Antibody Fv design against an HTH hxlR-type protein

The binder covers a mixed surface on an HTH hxlR-type domain-containing protein from Streptomyces: strands bearing both charged and hydrophobic side chains, a neighboring loop with an aspartate and a proline, and helical edges rich in glutamate and arginine. All structures and binding changes described here are computed predictions, not laboratory observations.

Target sequence: MSGTPRREAEIYGAGTPAREAMERLAGRWTVLIAHALEDGPTRFNDLRHQLGVSAQVLARALRDLERDGLVARRLYPEVPVRVEYELTELGGTMCPVVREIRRWAEEVAPAIGEARETYDRNHRS

Starting Fv: VH: EVKLEESGGGLVQPGGSMKLSCVASGFTFSSYVMNWVRQSPEKGLDWVAEIHTKKNDYVTHYAESVKGRFTISRDDSKNSVYLQMNNLRPEDTGIYYCTPSRADTFYWGQGTLVTVSA VL: DVVMTQTPLSLPVSLGDQASISCRSSQSVQSSEGNNYLHWFLQKPGQSPKLLIYKASNRYSGVPERFSGSGSGTDFTLKISRVEAEDLGVYFCSQSLIAPITFGGGTKLEIK

In silico complex, binder last:
């Protein structure tokens, strides 16, 4: 090791590719969409019901992920047209990270809830 | 590394039956739609069948030319996909590949040759 | 089904030539966000197909820079800037947007 500093500057640089990837993962719906797609292609309406989100919100989130190359769509020429979404190879690389985020969230949710109740009680005036 | 090993091909008479197998490794098999695609000199590459993941209830689709004669199945615990072919015809002759699909990547094995000839 | 039409069917070249192969689809294979679900494969003699280009213009890992893809919607082109002996074989395009997956008829790149 020649004393070179650890590489963290890229995520602090506005507009860098690494910063943009981190911001995509931090998007409101990205972790939930990635988790929902982990087990394979999923219909738009099934995603919508699973996430509990409006069609407009989901469509926008999916378009952003498709533009980033993380999600792909497939059309089945049925009546009405069936649209499915799936993770790309690149998008699939999110899955280990998403699983760790979910594990942490499930472990700490009770403690966060207790902290919030305490805060709210102490600031009720 | 993705690996796909098709097997079970051979020579069969018209009207006969044959079962192809494909064992996969190097990816999360259960999250991929699996396909059989065949290649012949006359028709080139032509999609035969697909089987979806558990999330989609293992739904299957078939090319019209094989519907009612071929059955695709999978066993996620063995990372395997199968193609049961019945009432084989000379036009079914070709090299059969199993292919996992995602929209931006495709992987191919070496294939297994099926020859349907009197 | 989406019909994929390749031209030419056979492309005789001398080594070192530039080669250009066309693929046209009967329906757009471009999503509303501009992603082109069009892919190119090379099948060398005696081998299975291997991915070269995905989503119209992205070279797959290990693919030489002499291969480039372009196009959008229904019209796509694969170019080889300087053909080498290892490039000989049959090139296929494929679309993955509209089920089922469909393939072009192939273009055989061969020595004059």
């Amino acid at each position: 090791m020649s004393g070179t500093p650890r590489r963290e500057a890229e995520i602090y640089g506005a507009g860098t590719p690494a910063r943009e990837a981190m911001e995509r993962l931090a998007g409101r719906w990205t972790v939930l969409i990635a988790h929902a797609l982990e087990d394979g292609p999923t219909r738009f309406n099934d995603l919508r019901h699973q996430l509990g989100v409006s069609a407009q919100v989901l469509a926008r989130a999916l378009r952003d992920l498709e533009r980033d190359g993380l999600v792909a769509r497939r059309l089945y020429p049925e009546v009405p047209v069936r649209v499915e979404y799936e993770l790309t190879e690149l998008g699939g690389t999110m899955c280990p990270v998403v699983r760790e985020i979910r594990r942490w969230a499930e472990e700490v949710a009770p403690a966060i809830g207790e902290a919030r109740e305490t805060y709210d009680r102490n600031h009720r005036s | 590394e993705v690996k796909l090993e098709e097997s079970g091909g051979g020579l069969v008479q018209p009207g006969g039956s044959m079962k192809l197998s494909c064992v996969a490794s190097g990816f999360t098999f259960s999250s991929y739609v699996m396909n059989w695609v065949r290649q012949s000199p006359e028709k080139g590459l032509d999609w035969v069948a697909e089987i979806h993941t558990k999330k989609n209830d293992y739904v299957t689709h078939y090319a019209e030319s094989v519907k009612g004669r071929f059955t695709i199945s999978r066993d996620d615990s063995k990372n395997s996909v199968y193609l049961q072919m019945n009432n084989l015809r000379p036009e079914d002759t070709g090299i059969y590949y199993c292919t996992p699909s995602r929209a931006d990547t495709f992987y191919w094995g070496q294939g297994t040759l099926v020859t349907v000839s009197a | 089904d989406v019909v994929m039409t390749q031209t030419p069917l056979s492309l005789p070249v001398s080594l070192g030539d530039q080669a250009s192969i066309s693929c046209r689809s009967s329906q757009s294979v471009q999503s509303s966000e501009g992603n082109n679900y069009l892919h190119w494969f090379l099948q060398k003699p005696g081998q299975s197909p291997k991915l070269l280009i995905y989503k119209a213009s992205n070279r797959y890992s290990g693919v030489p820079e002499r291969f480039s893809g372009s196009g959008s919607g229904t019209d796509f082109t694969l170019k080889i800037s300087r053909v080498e002996a290892e490039d000989l074989g049959v090139y296929f395009c494929s679309q993955s947007l509209i089920a089922p997956i469909t393939f072009g008829g192939g273009t055989k790149l061969e020595i004059k």

Numbering runs sequentially along each chain and follows no antibody scheme. Binder residues are marked VH or VL, and unmarked residues belong to the target. Each trial is built on and compared with the reference, the best design so far, which at first is the starting Fv.

Trial 1, VH V33L, has essentially no predicted effect on binding to the target. Valine at this CDR-H1 position rests against loop residue Pro41, and the longer leucine does the same. Elsewhere, VH Ser31 gains a hydrogen bond to the Glu38 backbone while VL Asn35 loses its bond to the Glu66 backbone. The edit is not kept.

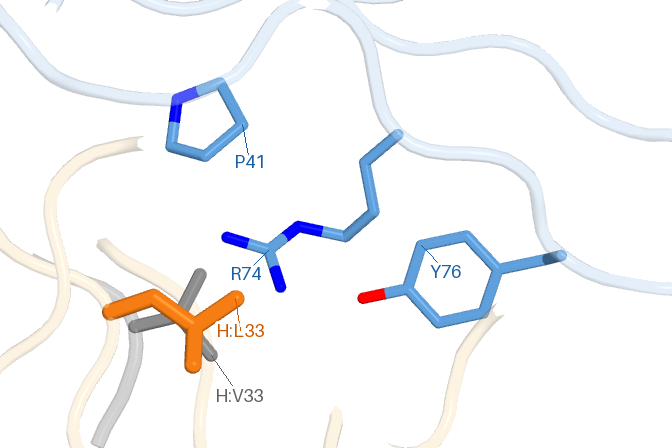
VH V33L with Pro41, Arg74 and Tyr76, showing the old side chain in gray, the new one in orange and target residues in blue. Only one of the repeated predictions is pictured each time, with dashes for its possible hydrogen bonds; the discussion ignores those that don't recur across predictions.

In trial 2, the computed effect of VH R102H, judged against the reference, is a large reduction in binding. The CDR-H3 arginine lies against Thr88 and hydrogen-bonds to its backbone. With histidine, the Fv cannot be placed reliably. A shorter, mostly neutral ring plausibly fails to replace that long hydrogen-bond donor, and arginine stays.

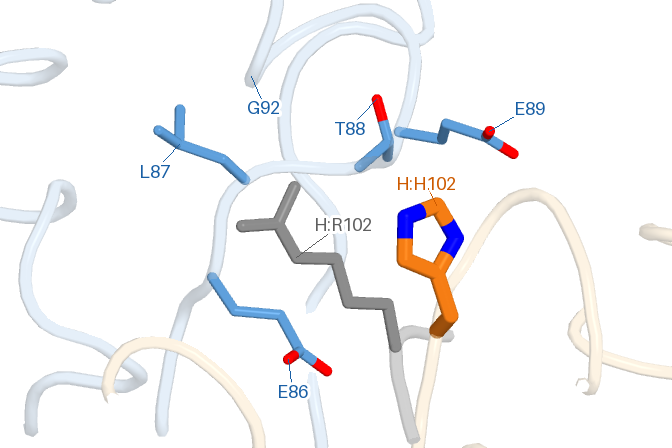
VH R102H laid onto the earlier design's pose, near Glu86, Thr88 and Glu89.

Trial 3 makes VL Y37N + VL L97D, and the predicted consequence for complex formation is a large loss. VL Tyr37 hydrogen-bonds to Glu66 and the Arg73 backbone and touches Ala72, while VL Leu97 lies against Leu75 and pairs with its backbone. The variant has no dependable bound structure. Losing aromatic reach and putting a charge beside a leucine could each be costly, and both edits are dropped.

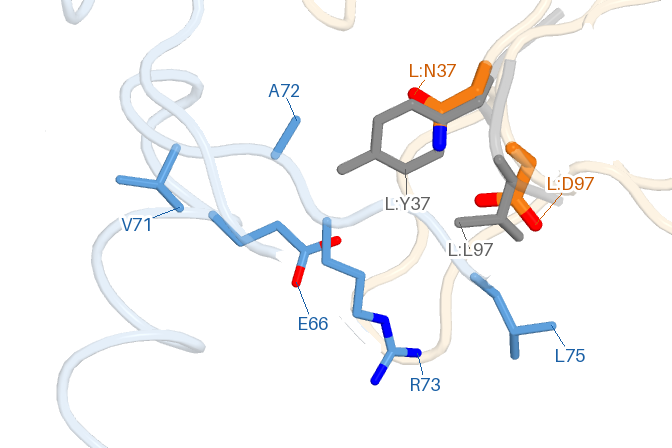
VL Y37N + VL L97D with Glu66, Ala72, Arg73 and Leu75.

The VH Y107E + VL E33D variant of trial 4 is expected to bind more weakly than the reference. VH Tyr107 hydrogen-bonds to Glu89, whereas glutamate sets a like charge beside it. VL Asp33 trades the original salt bridge with Arg63 for one with Arg73 and sits close to acidic Glu66. Repulsion at either site may explain the result, and neither edit is kept.

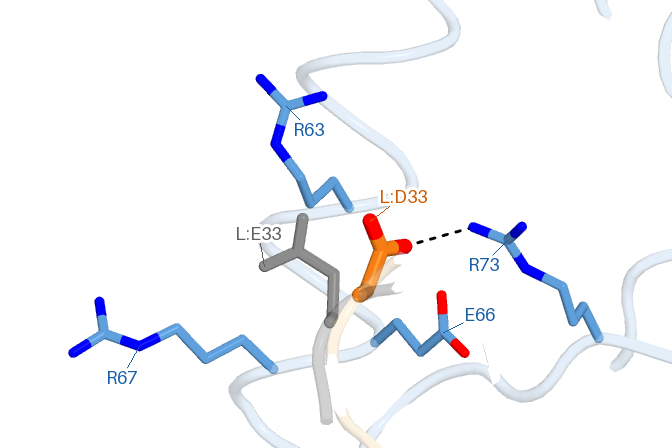
VL E33D among Arg63, Glu66, Arg67 and Arg73.

For trial 5, VH R102Y + VL N35T, the bottom line is much poorer predicted binding. The original arginine and asparagine hydrogen-bond to the backbones of Thr88 and Glu66, respectively, and the variant's contacts are too uncertain to describe. Given trial 2, losing the arginine is the likelier cause, though threonine may contribute. The reference stands.

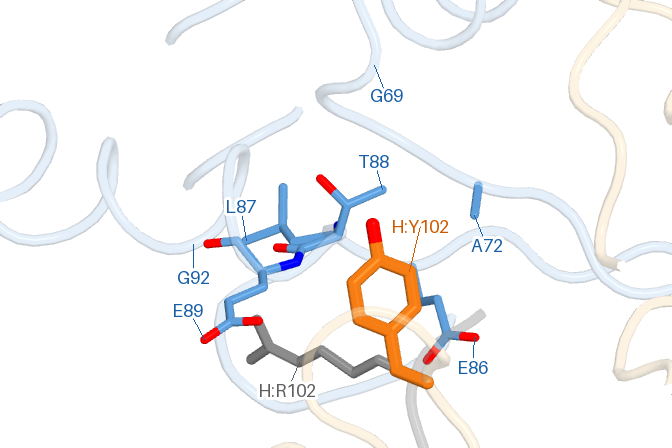
VH R102Y overlaid on the earlier design's pose, with Gly69, Ala72, Glu86 and Thr88.

In trial 6, the binder bearing VH Y107N + VL E33D is predicted to underperform the reference. No trustworthy pose shows what becomes of the Glu89 hydrogen bond or the Arg63 salt bridge. Asparagine is neutral, so repulsion from Glu89 cannot explain both this result and trial 4. The variants share a missing tyrosine and a shortened acid, and either could matter. Both edits are set aside.

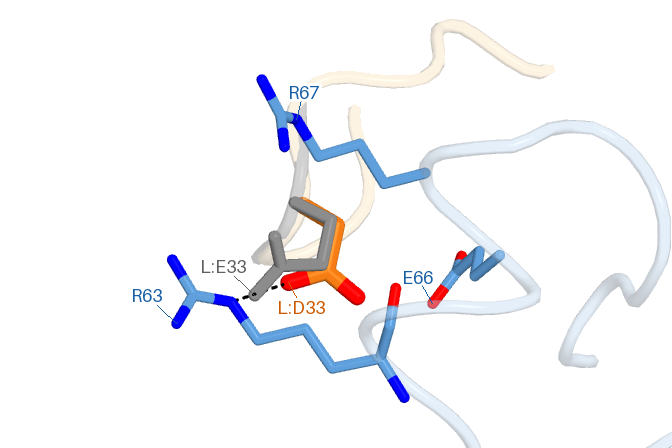
VL E33D beside Arg63, Glu66 and Arg67.

Trial 7, VL N35H + VL Y60K, is computed to be neither favorable nor unfavorable. Histidine extends the asparagine's backbone hydrogen bonding from Glu66 to Arg67 and leans on both residues. VL Tyr60 only grazes Glu89, and lysine finds no lasting partner despite its opposite charge. The added contacts bring no evident net benefit, so the reference is unchanged.

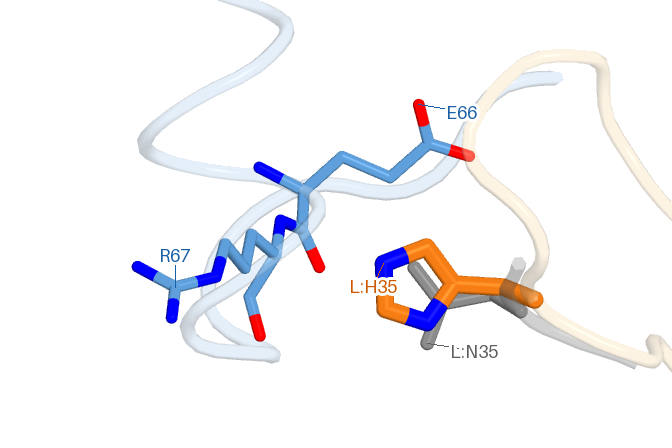
VL N35H next to Glu66 and Arg67.

In trial 8, the modelled effect of VH S31L + VH N56L on binding is about neutral. VH Leu31 touches Asp39 as serine does. VH Leu56 gives up a hydrogen bond to the Pro41 backbone to lie against Pro41 and Glu84, while VH Val33 loses contact with that proline. These exchanges may cancel, and the edits are not carried forward.

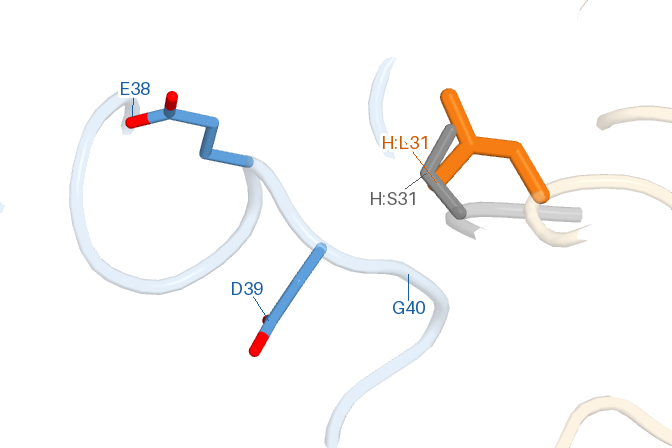
VH S31L alongside Glu38, Asp39 and Gly40.

Trial 9 makes VL Y60A + VL I98L, with a predicted loss in complex formation. Alanine removes the tyrosine's marginal contact with Glu89, and leucine meets Leu75 just as isoleucine does. These small contact changes do not explain the loss. Both original residues stay.

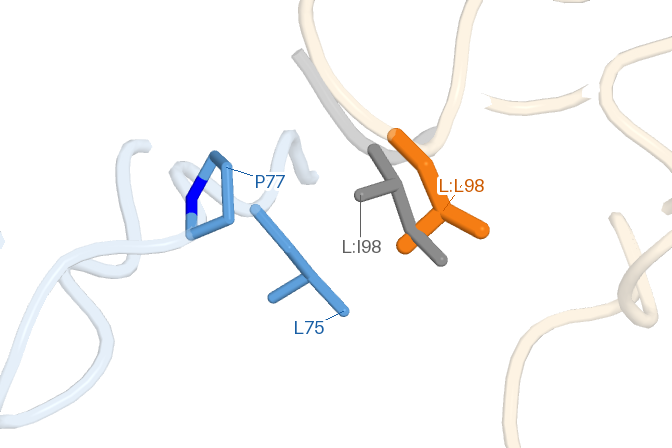
VL I98L with Leu75 and Pro77.

The VH S30N + VH E50F variant of trial 10 is expected to bind far more weakly than the reference. VH Ser30 merely brushes Asp39, but VH Glu50 forms a salt bridge with Arg74 and a hydrogen bond to Tyr76. Phenylalanine can supply neither, making it the main suspect, although it is not tested alone and the variant cannot be positioned with confidence. The pair is discarded.

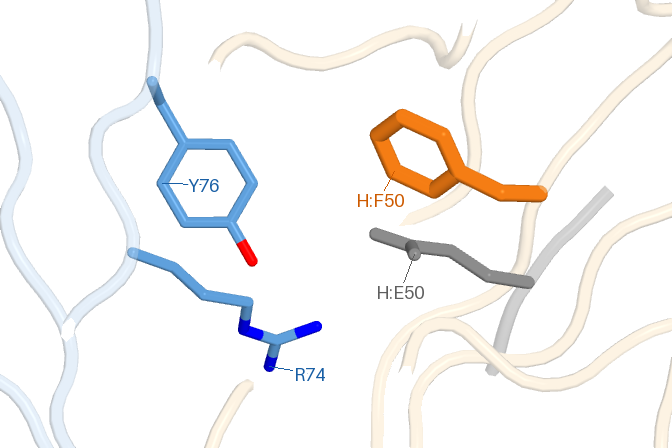
VH E50F near Arg74 and Tyr76.

Trial 11, VH H52W, comes down to improved predicted binding. The CDR-H2 histidine touches Tyr76 and hydrogen-bonds to it. Tryptophan gives up that bond but spreads across Pro41, Tyr76 and Glu84, while neighboring VH Thr53 and VH Lys55 settle against Asp39. A broad ring spanning loop and strands appears to be worth more here than the polar contact. This variant becomes the reference.

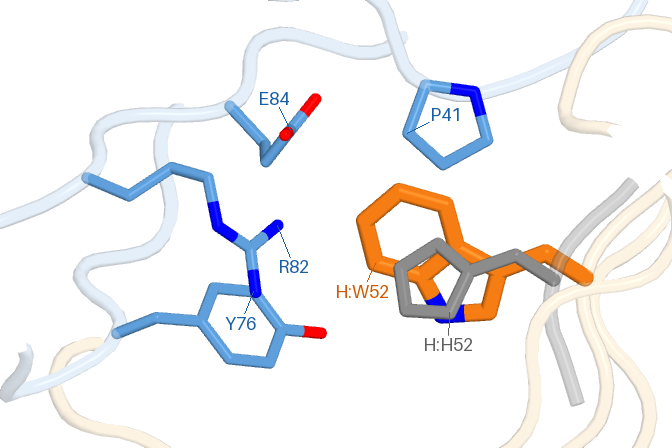
VH H52W among Pro41, Tyr76, Arg82 and Glu84.

In trial 12, the binder bearing VL S31H falls short of the reference in predicted binding. Serine hydrogen-bonds to Glu66, whereas histidine bonds to Arg73 and lies against it. Farther away, VH Glu50 loses its bonds to Arg74 and Tyr76, and VH Ala103 loses its backbone bond to Glu86. The larger side chain may shift how the whole Fv sits. Serine is retained.

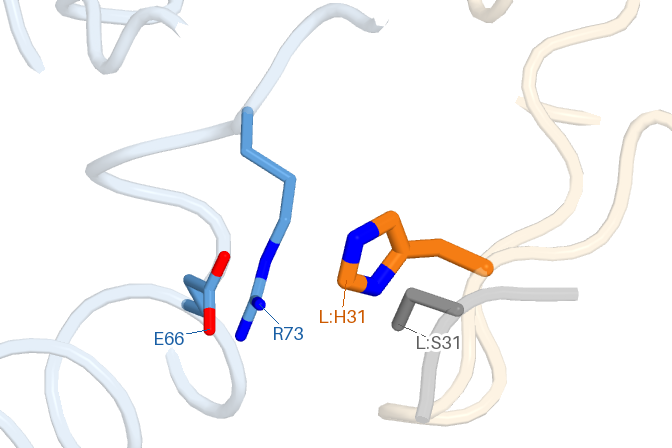
VL S31H with Glu66 and Arg73.

Trial 13, VH K55N + VL L97E, is predicted to be strongly unfavorable for binding. VH Lys55 lies along Asp39 and hydrogen-bonds to Thr42 and the Ala36 backbone, a span asparagine probably cannot cover. As in trial 3, an acid also replaces the leucine facing Leu75. No reliable complex emerges, and the two effects cannot be separated. Neither edit is kept.

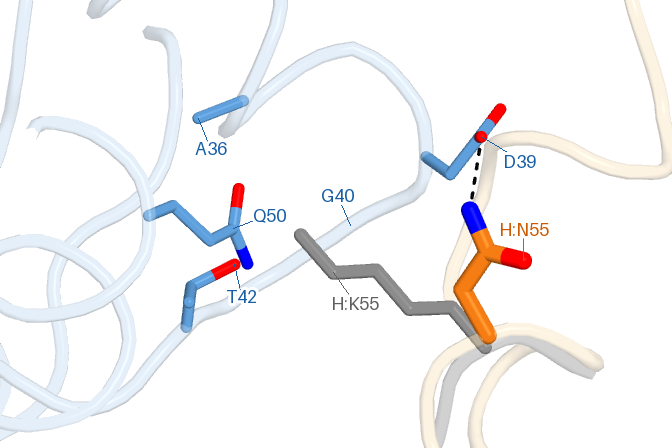
VH K55N near Ala36, Asp39, Gly40 and Thr42.

In trial 14, the computed effect of VH T105I + VL N35V, judged against the reference, is an improvement in binding. VH Thr105 touches Glu89, but isoleucine makes no persistent target contact. VL Val35 stays against Glu66 without the asparagine's hydrogen bond, and VL Glu33 gains contact with Glu66. The contacts offer no clear explanation, and neither edit can be credited alone. Both enter the reference.

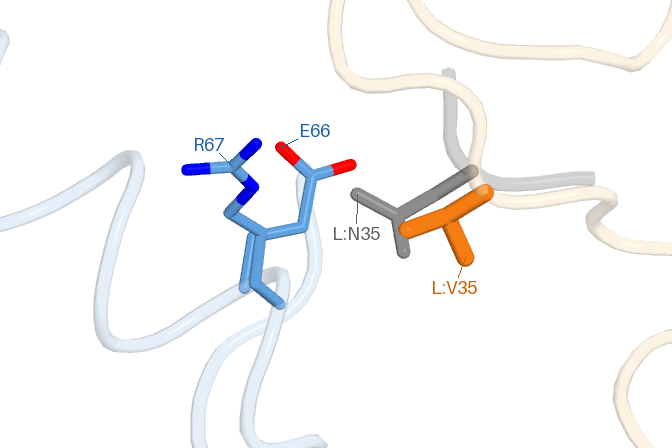
VL N35V beside Glu66 and Arg67.

Trial 15 makes VH V33I + VL I101F, and the predicted consequence for complex formation is a gain. VH Ile33 keeps the contact with Pro41. VL Ile101 has no stable target partner, whereas phenylalanine reaches Arg74, which VL Ala99 no longer touches. Aromatic rings pair well with arginine, and leucine at VH position 33 is neutral in trial 1, so the ring is a plausible but unproven source of the gain. Both edits are carried forward.

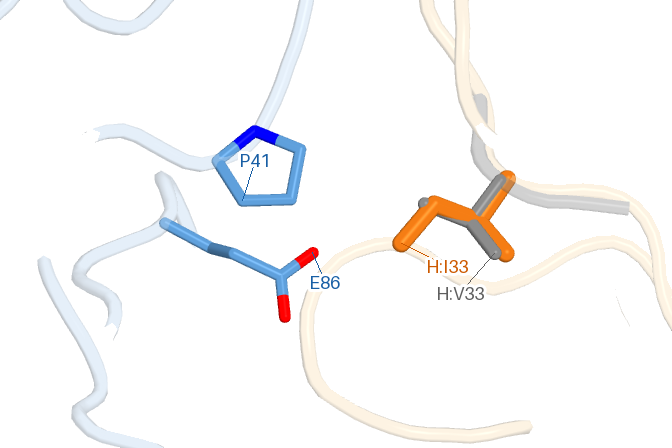
VH V33I with Pro41 and Glu86.

The VH A103S + VL F101M variant of trial 16 is expected to show weaker binding than the reference. Serine preserves the alanine's packing and backbone hydrogen bond with Glu86, but methionine loses the contact with Arg74. This again suggests that the ring matters, although a cost from serine cannot be excluded. The reference stays as it is.

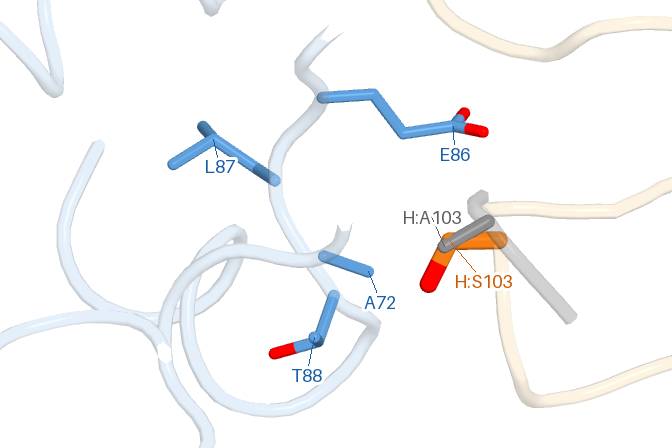
VH A103S near Ala72, Glu86, Leu87 and Thr88.

The best design overall comes from trial 15. It carries VH V33I + VH H52W + VH T105I + VL N35V + VL I101F, has a confidently modelled interface, and is predicted to bind far better than the starting Fv.

Final Fv: VH: EVKLEESGGGLVQPGGSMKLSCVASGFTFSSYIMNWVRQSPEKGLDWVAEIWTKKNDYVTHYAESVKGRFTISRDDSKNSVYLQMNNLRPEDTGIYYCTPSRADIFYWGQGTLVTVSA VL: DVVMTQTPLSLPVSLGDQASISCRSSQSVQSSEGVNYLHWFLQKPGQSPKLLIYKASNRYSGVPERFSGSGSGTDFTLKISRVEAEDLGVYFCSQSLIAPFTFGGGTKLEIK

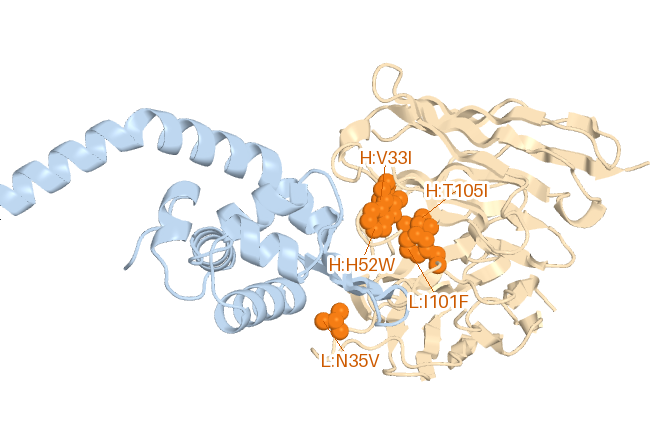
The whole final complex, with the target in pale blue, the binder in pale orange and side chains that differ from the start as orange spheres.

The predictions favor a binder that adds aromatic packing over the strands while preserving its polar anchors. The clearest preferences, each isolated by a single edit, are tryptophan at VH 52 across Pro41, Tyr76 and Glu84, a long arginine at VH 102 beside Thr88, and a small serine at VL 31 by Glu66. Paired edits suggest an aromatic ring at VL 101 and an acid at VH 50 for Arg74, lysine at VH 55 for the Asp39 loop, and hydrophobic VL Leu97 and VL Ile98 for Leu75. With the same caution, they support keeping VL Tyr37 for Glu66, VH Tyr107 for Glu89 and VL Glu33 for Arg63. Branched hydrophobic side chains are accommodated at VH 33, VH 105 and VL 35.

The predictions argue against new acids near Glu89 or Leu75, against shortening the side chains that reach the target's backbone, and against added bulk at VL 31, where a new local contact comes with the loss of bonds elsewhere in the interface.